The starting design was a nanobody set against a largely helical, acidic face of a eukaryotic acyl carrier protein. All structures and changes in binding described here were computed predictions, not experimental observations.

Target sequence: MQAVRAAVLKRMRVGVTAPWVQAPVVTNASRLFSAEAHGTYLDKHVVTDRVLSVVKKMQKVDSAKVTPNAHFQNDLGLDSLDTVEVVMAFEEEFAIEIPDADADKITSCADAIEYIASQPRAK

Starting nanobody: EVQLVESGGGLVQPGRSLTLSCAASGFISSFKLVGWYRQAPGKQRELVAAIKGGKTLEADSVKGRFTISRDNAKNSIYLQMNSLRPEDTALYYCAALSGPTGTMYWGQGTQVTVSS

In silico complex, binder last:
């Protein structure tokens, strides 16, 4: 007789779920699955050859003095403006941007090689 | 896109002065480098003065004679050239390097001729 008390669309979900099980969202393994072309560092030998080639093209540089350890000012006679130019030439050669703070620390071929070899976006 | 327009070139006698101006259509203060290049006939284009990181730099060959400056309000770059010599004869280009894109923008150039 009173059967039709609606009504009660009972909440069947008694969800005592731990909402904190989001830990599987990000793991080192998921980075492998998304496997994007992350920075692939250039071989240091390749960086060295290209750095020396760029420096040897500088107008006032004696190519015979260009070694992997050559200091721009002390060994190659480059002034402050020349050093700015050579750093710009590195940016163009390797398709990277070198912030001023980092560029100020690049005073030798060795400095450039170490910096560029550490850049995952260098091409 | 940035447009650079040089002006102020001309024929001058040795020992005289000339001021080059470069008007820019973009925000010149946002560039990684702004500067002046020159190219003499038969020679490679060379950077003679620049502003980078707020510092002014001049090539040794022109140091003490040329002074670069920037007026951000007028969006302009200037090159004051004093004690001009015949070897300063060249086509002078204003240039700006965009930091975000790595693009170098060039003006059309203004001719400076120093002739006795």
């Amino acid at each position: 007789m009173q059967a039709v008390r609606a009504a009660v669309l009972k909440r069947m979900r008694v969800g005592v779920t731990a909402p904190w099980v989001q830990a599987p969202v990000v793991t080192n393994a998921s980075r492998l699955f998304s496997a994007e072309a992350h920075g692939t560092y250039l071989d240091k030998h390749v960086v060295t050859d290209r750095v020396l080639s760029v420096v040897k093209k500088m107008q006032k540089v004696d190519s015979a003095k260009v070694t992997p350890n050559a200091h721009f000012q002390n060994d190659l006679g480059l002034d402050s403006l020349d050093t700015v130019e050579v750093v710009m030439a590195f940016e163009e050669e390797f398709a990277i941007e070198i912030p001023d703070a980092d560029a100020d620390k690049i005073t030798s071929c060795a400095d450039a090689i170490e910096y560029i070899a550490s850049q995952p976006r260098a091409k | 896109e940035v447009q650079l327009v040089e002006s102020g070139g001309g024929l001058v006698q040795p020992g005289r002065s000339l001021t080059l101006s470069c008007a820019a259509s973009g925000f010149i203060s946002s560039f990684k480098l702004v500067g002046w290049y020159r190219q003499a006939p038969g020679k490679q284009r060379e950077l003679v003065a620049a502003i980078k990181g707020g510092k002014t730099l001049e090539a040794d060959s022109v140091k003490g004679r040329f002074t670069i400056s920037r007026d951000n309000a007028k969006n302009s770059i200037y090159l004051q050239m004093n004690s001009l010599r015949p070897e300063d004869t060249a086509l002078y280009y204003c240039a700006a390097l965009s930091g975000p894109t790595g693009t170098m923008y060039w003006g059309q150039g203004t001719q400076v001729t120093v002739s006795s």

Residues are numbered sequentially along each chain, not by an antibody scheme. The binder's L33 (CDR1) and L97 (CDR3) rested on target M88, while L57 (CDR2) and framework L47 covered target L81, with L47 also reaching target E85. Around this hydrophobic centre, binder K32 (CDR1) formed a salt bridge with target E91 and a hydrogen bond to the backbone of target I98. Binder K52 (CDR2) lay across target V84 and paired with target D100. Framework D60 made a backbone hydrogen bond with target D79, although this brought like charges together.

With the swaps K52V and E58W in CDR2, the first candidate was predicted to bind the target far less readily than the start. Valine could not keep the lysine's salt bridge to target D100, and tryptophan added bulk where E58 had only grazed target L81. The candidate had no reliable pose to show which mattered more.

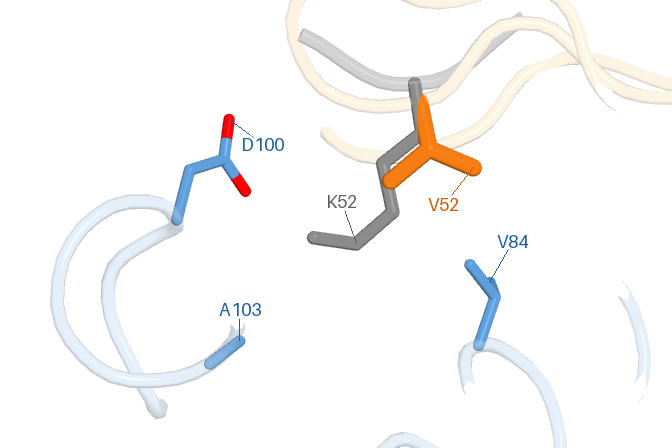
K52V on the earlier pose near target V84, D100 and A103, with the old side chain gray, the new one orange and target residues blue. Dashes in these pictures mark polar contacts in a single prediction; the discussion ignores those that don't recur across predictions.

If K32R and K52R were made, the binder was expected to bind about equally well. In a shifted pose, R52 kept the lysine's contacts, and R32 bridged target E91 and E97 but gave up the bond to target I98. Binder K55 also paired with target D104. Retaining positive charge apparently sufficed, but the start remained the incumbent, the best design so far.

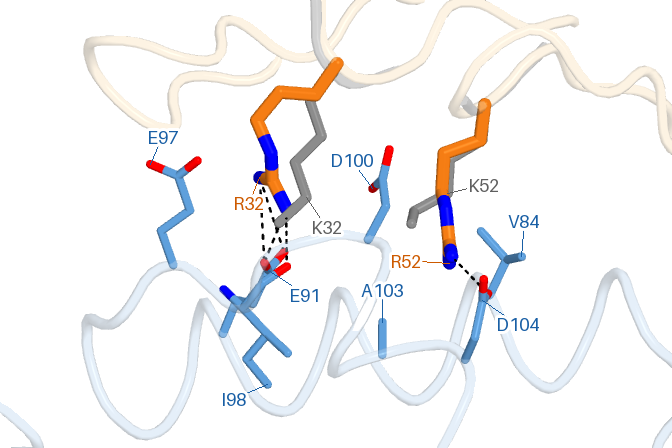
K32R and K52R among target V84, E91, E97, D100 and D104.

The binder bearing L97D and M104F in CDR3 was predicted to perform like the incumbent. Aspartate all but lost the leucine's contact with target M88, and phenylalanine only brushed target R13 and M88. The pose moved, bringing binder P100 against target E91 and binder W106 against target M12, which may have compensated. Neither swap was kept.

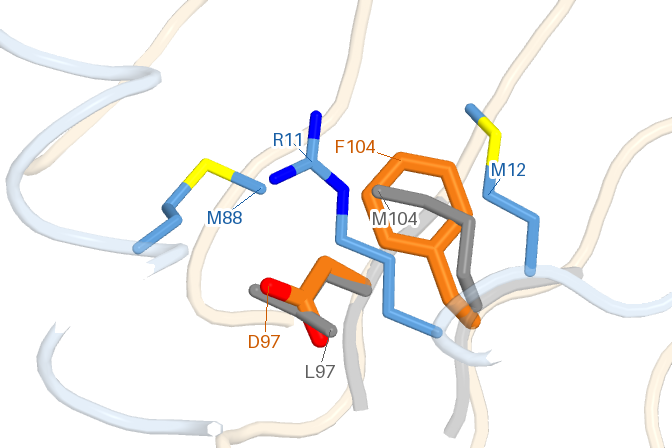
L97D and M104F near target R11, M12 and M88, with the old binder overlaid on the new pose.

For this binder, K55N with A59M greatly hindered predicted binding. In CDR2, K55 had lacked a steady partner and A59 had only skimmed target D79 and L81. Such marginal contacts did not explain the loss, and the candidate could not be placed with confidence.

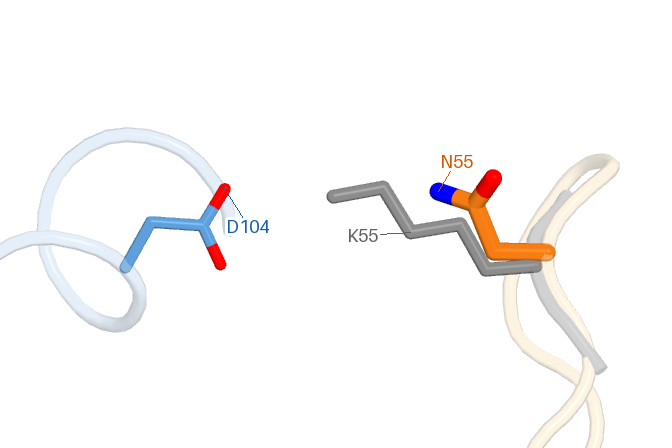
K55N on the earlier pose beside target D104.

Given K32H and K55H, the binder was modelled as binding far less readily, with no dependable pose. Histidine is shorter than lysine and mostly uncharged at neutral pH, so it probably could not replace K32 against target E91 and I98. The accompanying swap removed further positive charge facing an acidic surface.

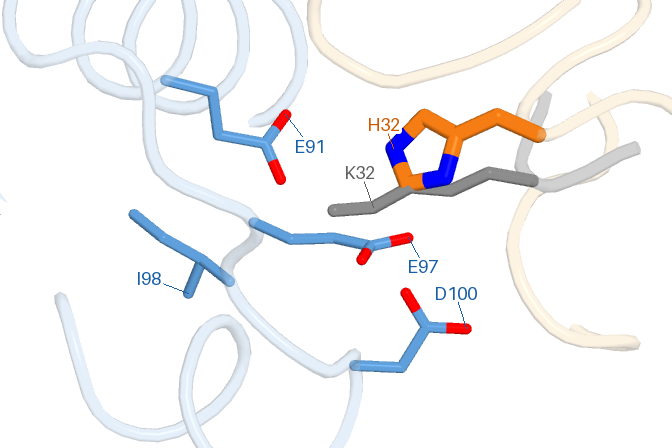
K32H with target E91, E97, I98 and D100.

If G53M and A59P were introduced, binding was expected to be far worse. Both CDR2 positions had been peripheral, G53 near target D100 and A59 near target D79 and L81. No trustworthy pose emerged, but losing a flexible glycine or adding a rigid proline may have distorted the backbone.

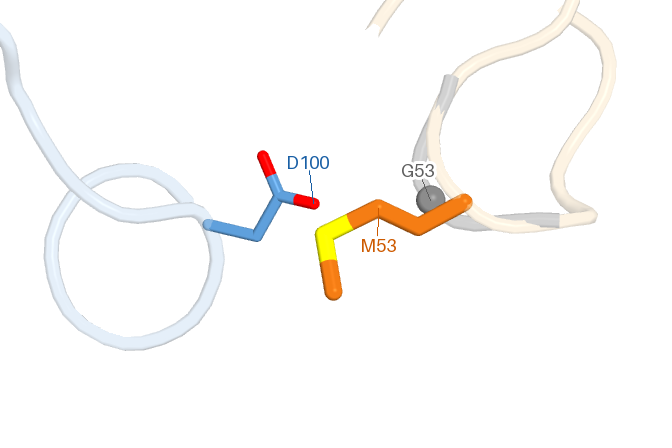
G53M on the earlier pose beside target D100.

The candidate carrying A50L, E58N and G99A fell far short of the incumbent in predicted binding. A50 and E58 in CDR2 had lightly touched target L81, as G99 in CDR3 had target E97. Larger side chains at 50 or 99 might have crowded the interface, though the new arrangement was too uncertain to tell.

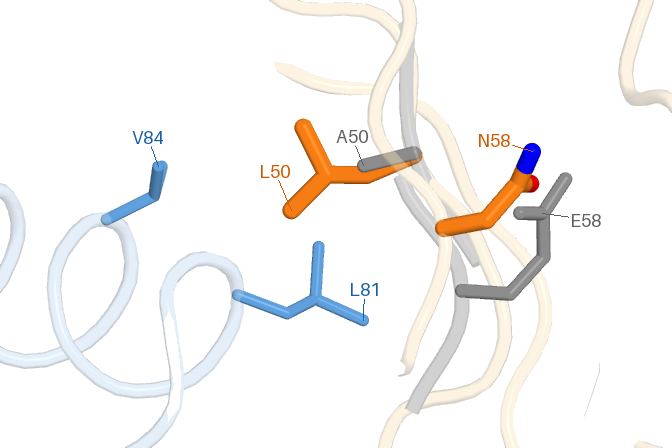
A50L and E58N near target L81 and V84.

Together, K52Y, E58I and G99H hindered computed binding and left the pose unsettled. Tyrosine could in principle cover target V84, but it had no charge to offer target D100 as K52 had. The other swaps altered fringe contacts, and their share could not be separated.

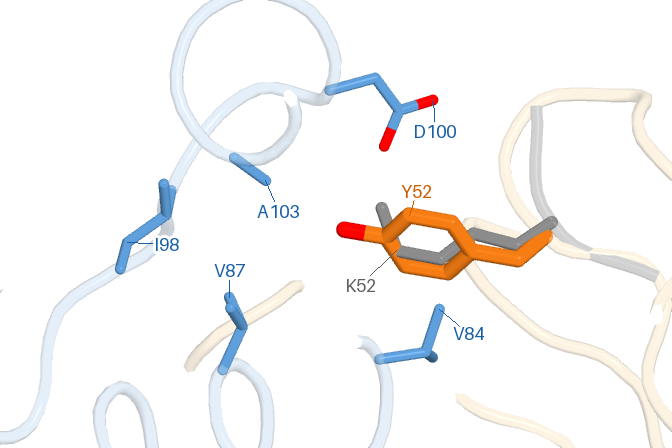
K52Y on the earlier pose among target V84, V87, I98, D100 and A103.

With K32S and P100E, the binder was predicted to engage the target less readily. Serine lacked the lysine's reach and charge for target E91, while the CDR3 glutamate replaced a proline lying close to target E97. Lost attraction and added repulsion were both plausible, although no firm pose supported either.

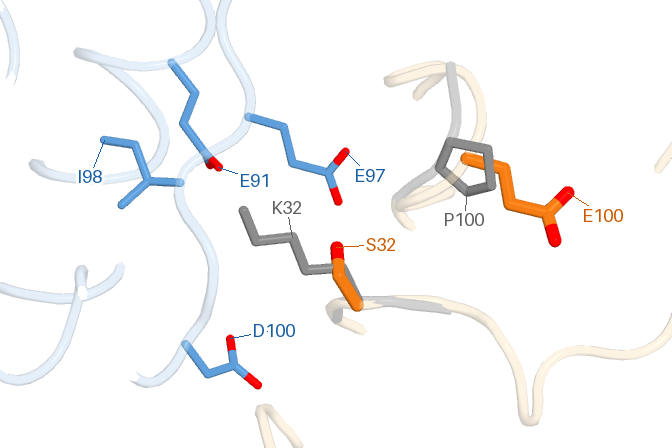
K32S and P100E on the earlier pose near target E91, E97, I98 and D100.

If K32A, L57I and G99L were made, the binder was expected to bind far worse. Alanine removed the amino group that had held target E91 and I98, isoleucine reshaped the side chain on target L81, and leucine added bulk near target E97. The resulting contacts could not be assigned.

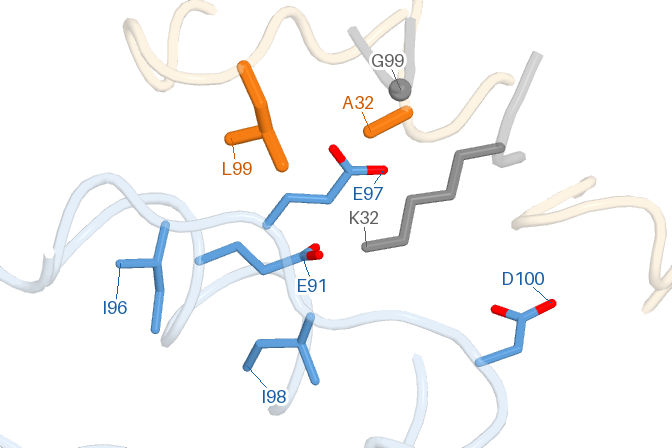
K32A and G99L with target E91, I96, E97, I98 and D100.

The binder bearing K32Y and A59I was predicted to underperform the incumbent by a wide margin, and its placement was uncertain. Once again the charge facing target E91 was gone, this time alongside a bulkier residue near target D79 and L81. The recurring pattern suggested that binder position 32 needed a cation, though it was never changed alone.

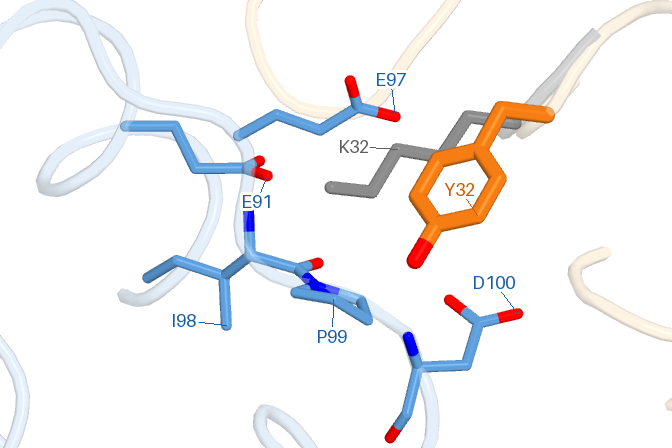
K32Y on the earlier pose beside target E91 and E97 to D100.

In CDR3, L97R with G102N greatly helped predicted binding. Arginine preserved the leucine's packing against target M88, added a hydrogen bond to that residue's backbone, and formed salt bridges with target E91 and E92. Its long aliphatic stem and charged tip seemed suited to a hydrophobic patch edged by acids. Whereas G102 had made no lasting contact, N102 hydrogen-bonded to the backbone of target E91 and I96. Both swaps passed into the new incumbent.

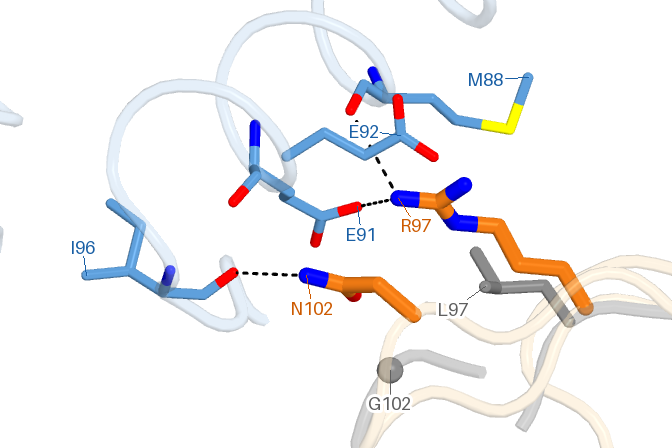
L97R and G102N with target M88, E91, E92 and I96.

Once K32H, A50K and G99K were added, the binder was predicted to bind far less readily, and no clear pose remained. Histidine again replaced the lysine serving target E91 and I98. New lysines near target L81 and E97 did not make up the difference, suggesting that the location of positive charge mattered more than its total.

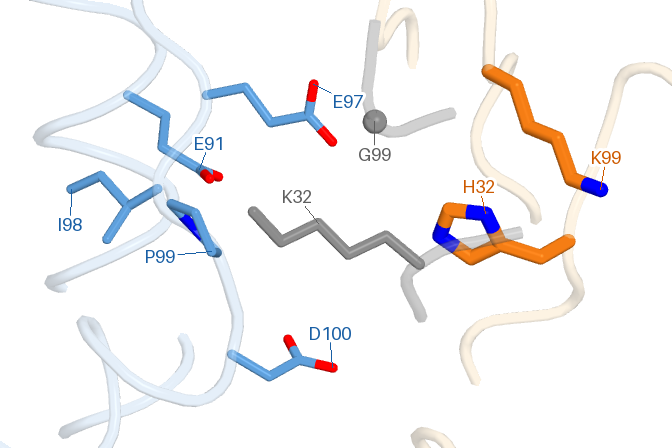
K32H and G99K on the earlier pose near target E91 and E97 to D100.

If A50L and R97N were made instead, far worse binding was expected. Short, neutral asparagine could not reproduce the arginine's salt bridges to target E91 and E92, and leucine again enlarged a small residue beside target L81. Without a credible pose, either swap could have been responsible.

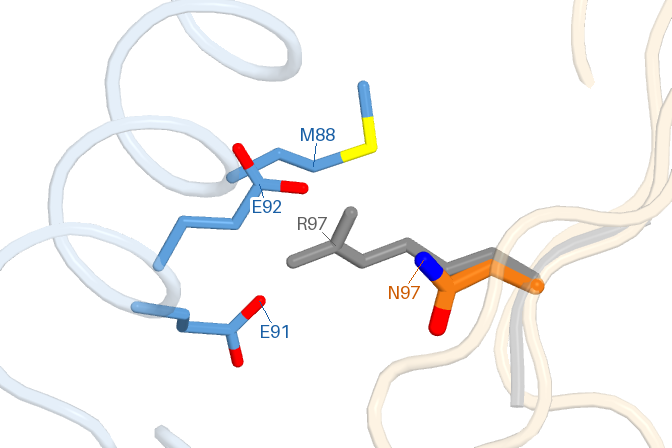
R97N on the earlier pose with target M88, E91 and E92.

The candidate bearing K52R and N102L outperformed the incumbent in predicted binding. R52 retained the contacts with target V84 and D100 and extended its charge pairing to target D104. L102 traded the asparagine's backbone hydrogen bonds for packing along target E91, A95, I96 and E97. Elsewhere, binder K32 gained a salt bridge to target E97, and binder M104 settled onto target M88. Broader surface contact may have outweighed the lost hydrogen bonds, and both swaps were carried forward.

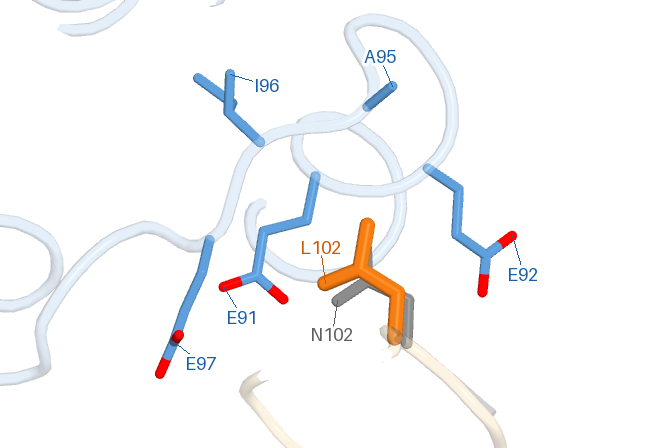
N102L against target E91, E92, A95, I96 and E97.

For this new incumbent, L102S with M104F severely hindered modelled binding. Serine kept none of the leucine's steady contacts, and binder R97 lost its hydrogen bond to the backbone of target M88, although binder P100 now leaned on target E97. F104 still lay against target M88 and had been tolerated in an earlier pairing, so the loss of L102 was the likelier cause. The pair was discarded.

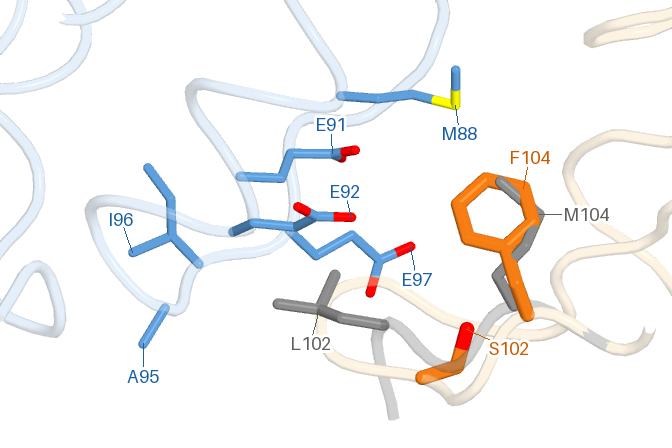
L102S and M104F near target M88, E91, E92 and A95 to E97.

With L33V, L57Y and R97Y, the binder was predicted to bind the target more readily. V33 touched target V84 as well as M88, and Y57 spread from target L81 onto S80 and V84. Y97 gave up the arginine's salt bridges and backbone bond but packed against target M88 and E91, hydrogen-bonding to the latter. Binder R52 lost its salt bridge to target D100, and binder L102 its contact with target E97. Fuller coverage of the helical surface plausibly repaid these losses, and all three swaps were retained.

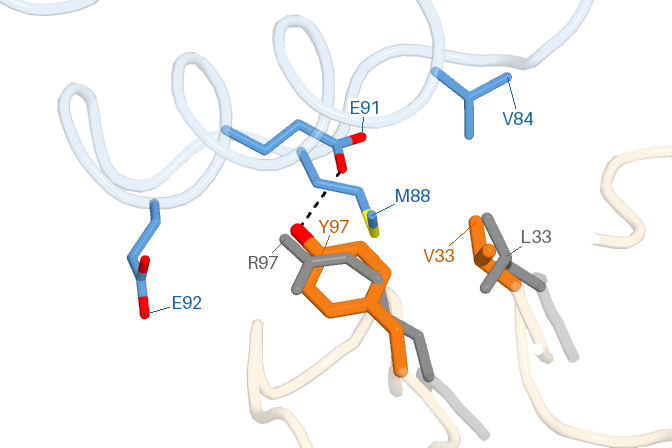
R97Y and L33V with target V84, M88, E91 and E92.

This candidate was the best of the series. It differed from the start by L33V, K52R, L57Y, L97Y and G102L, had a confidently modelled interface, and ranked far above the start in predicted binding.

Final nanobody: EVQLVESGGGLVQPGRSLTLSCAASGFISSFKVVGWYRQAPGKQRELVAAIRGGKTYEADSVKGRFTISRDNAKNSIYLQMNSLRPEDTALYYCAAYSGPTLTMYWGQGTQVTVSS

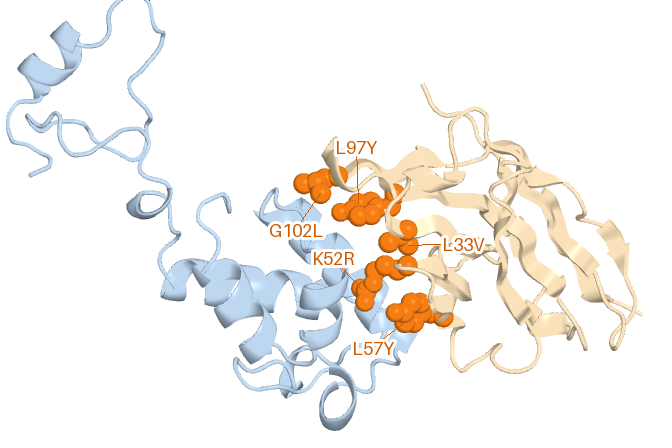
The whole final complex, with the target pale blue, the binder pale orange and side chains differing from the start as orange spheres.

Overall, the predictions favored a binder that covered the target's L81, V84 and M88 with nonpolar or aromatic side chains, supplied here by V33, L47, Y57, Y97 and M104. At binder position 97, the better designs used arginine or tyrosine, each combining packing on target M88 with a polar bond to target E91. At 102 they used a side chain that reached target E91 and I96, with leucine in the best. Around this centre, the predictions favored long cations: lysine or arginine at 32 for target E91 and E97, and at 52 for target D100 or D104, supported by binder K55 on target D104.

The changes to avoid were those that accompanied weaker predicted binding: neutral residues at binder positions 32, 52 or 55, larger or more rigid replacements for A50, G53, A59 or G99, asparagine in place of R97, and serine in place of L102. Because every candidate combined swaps, these preferences remained inferences from groups of changes.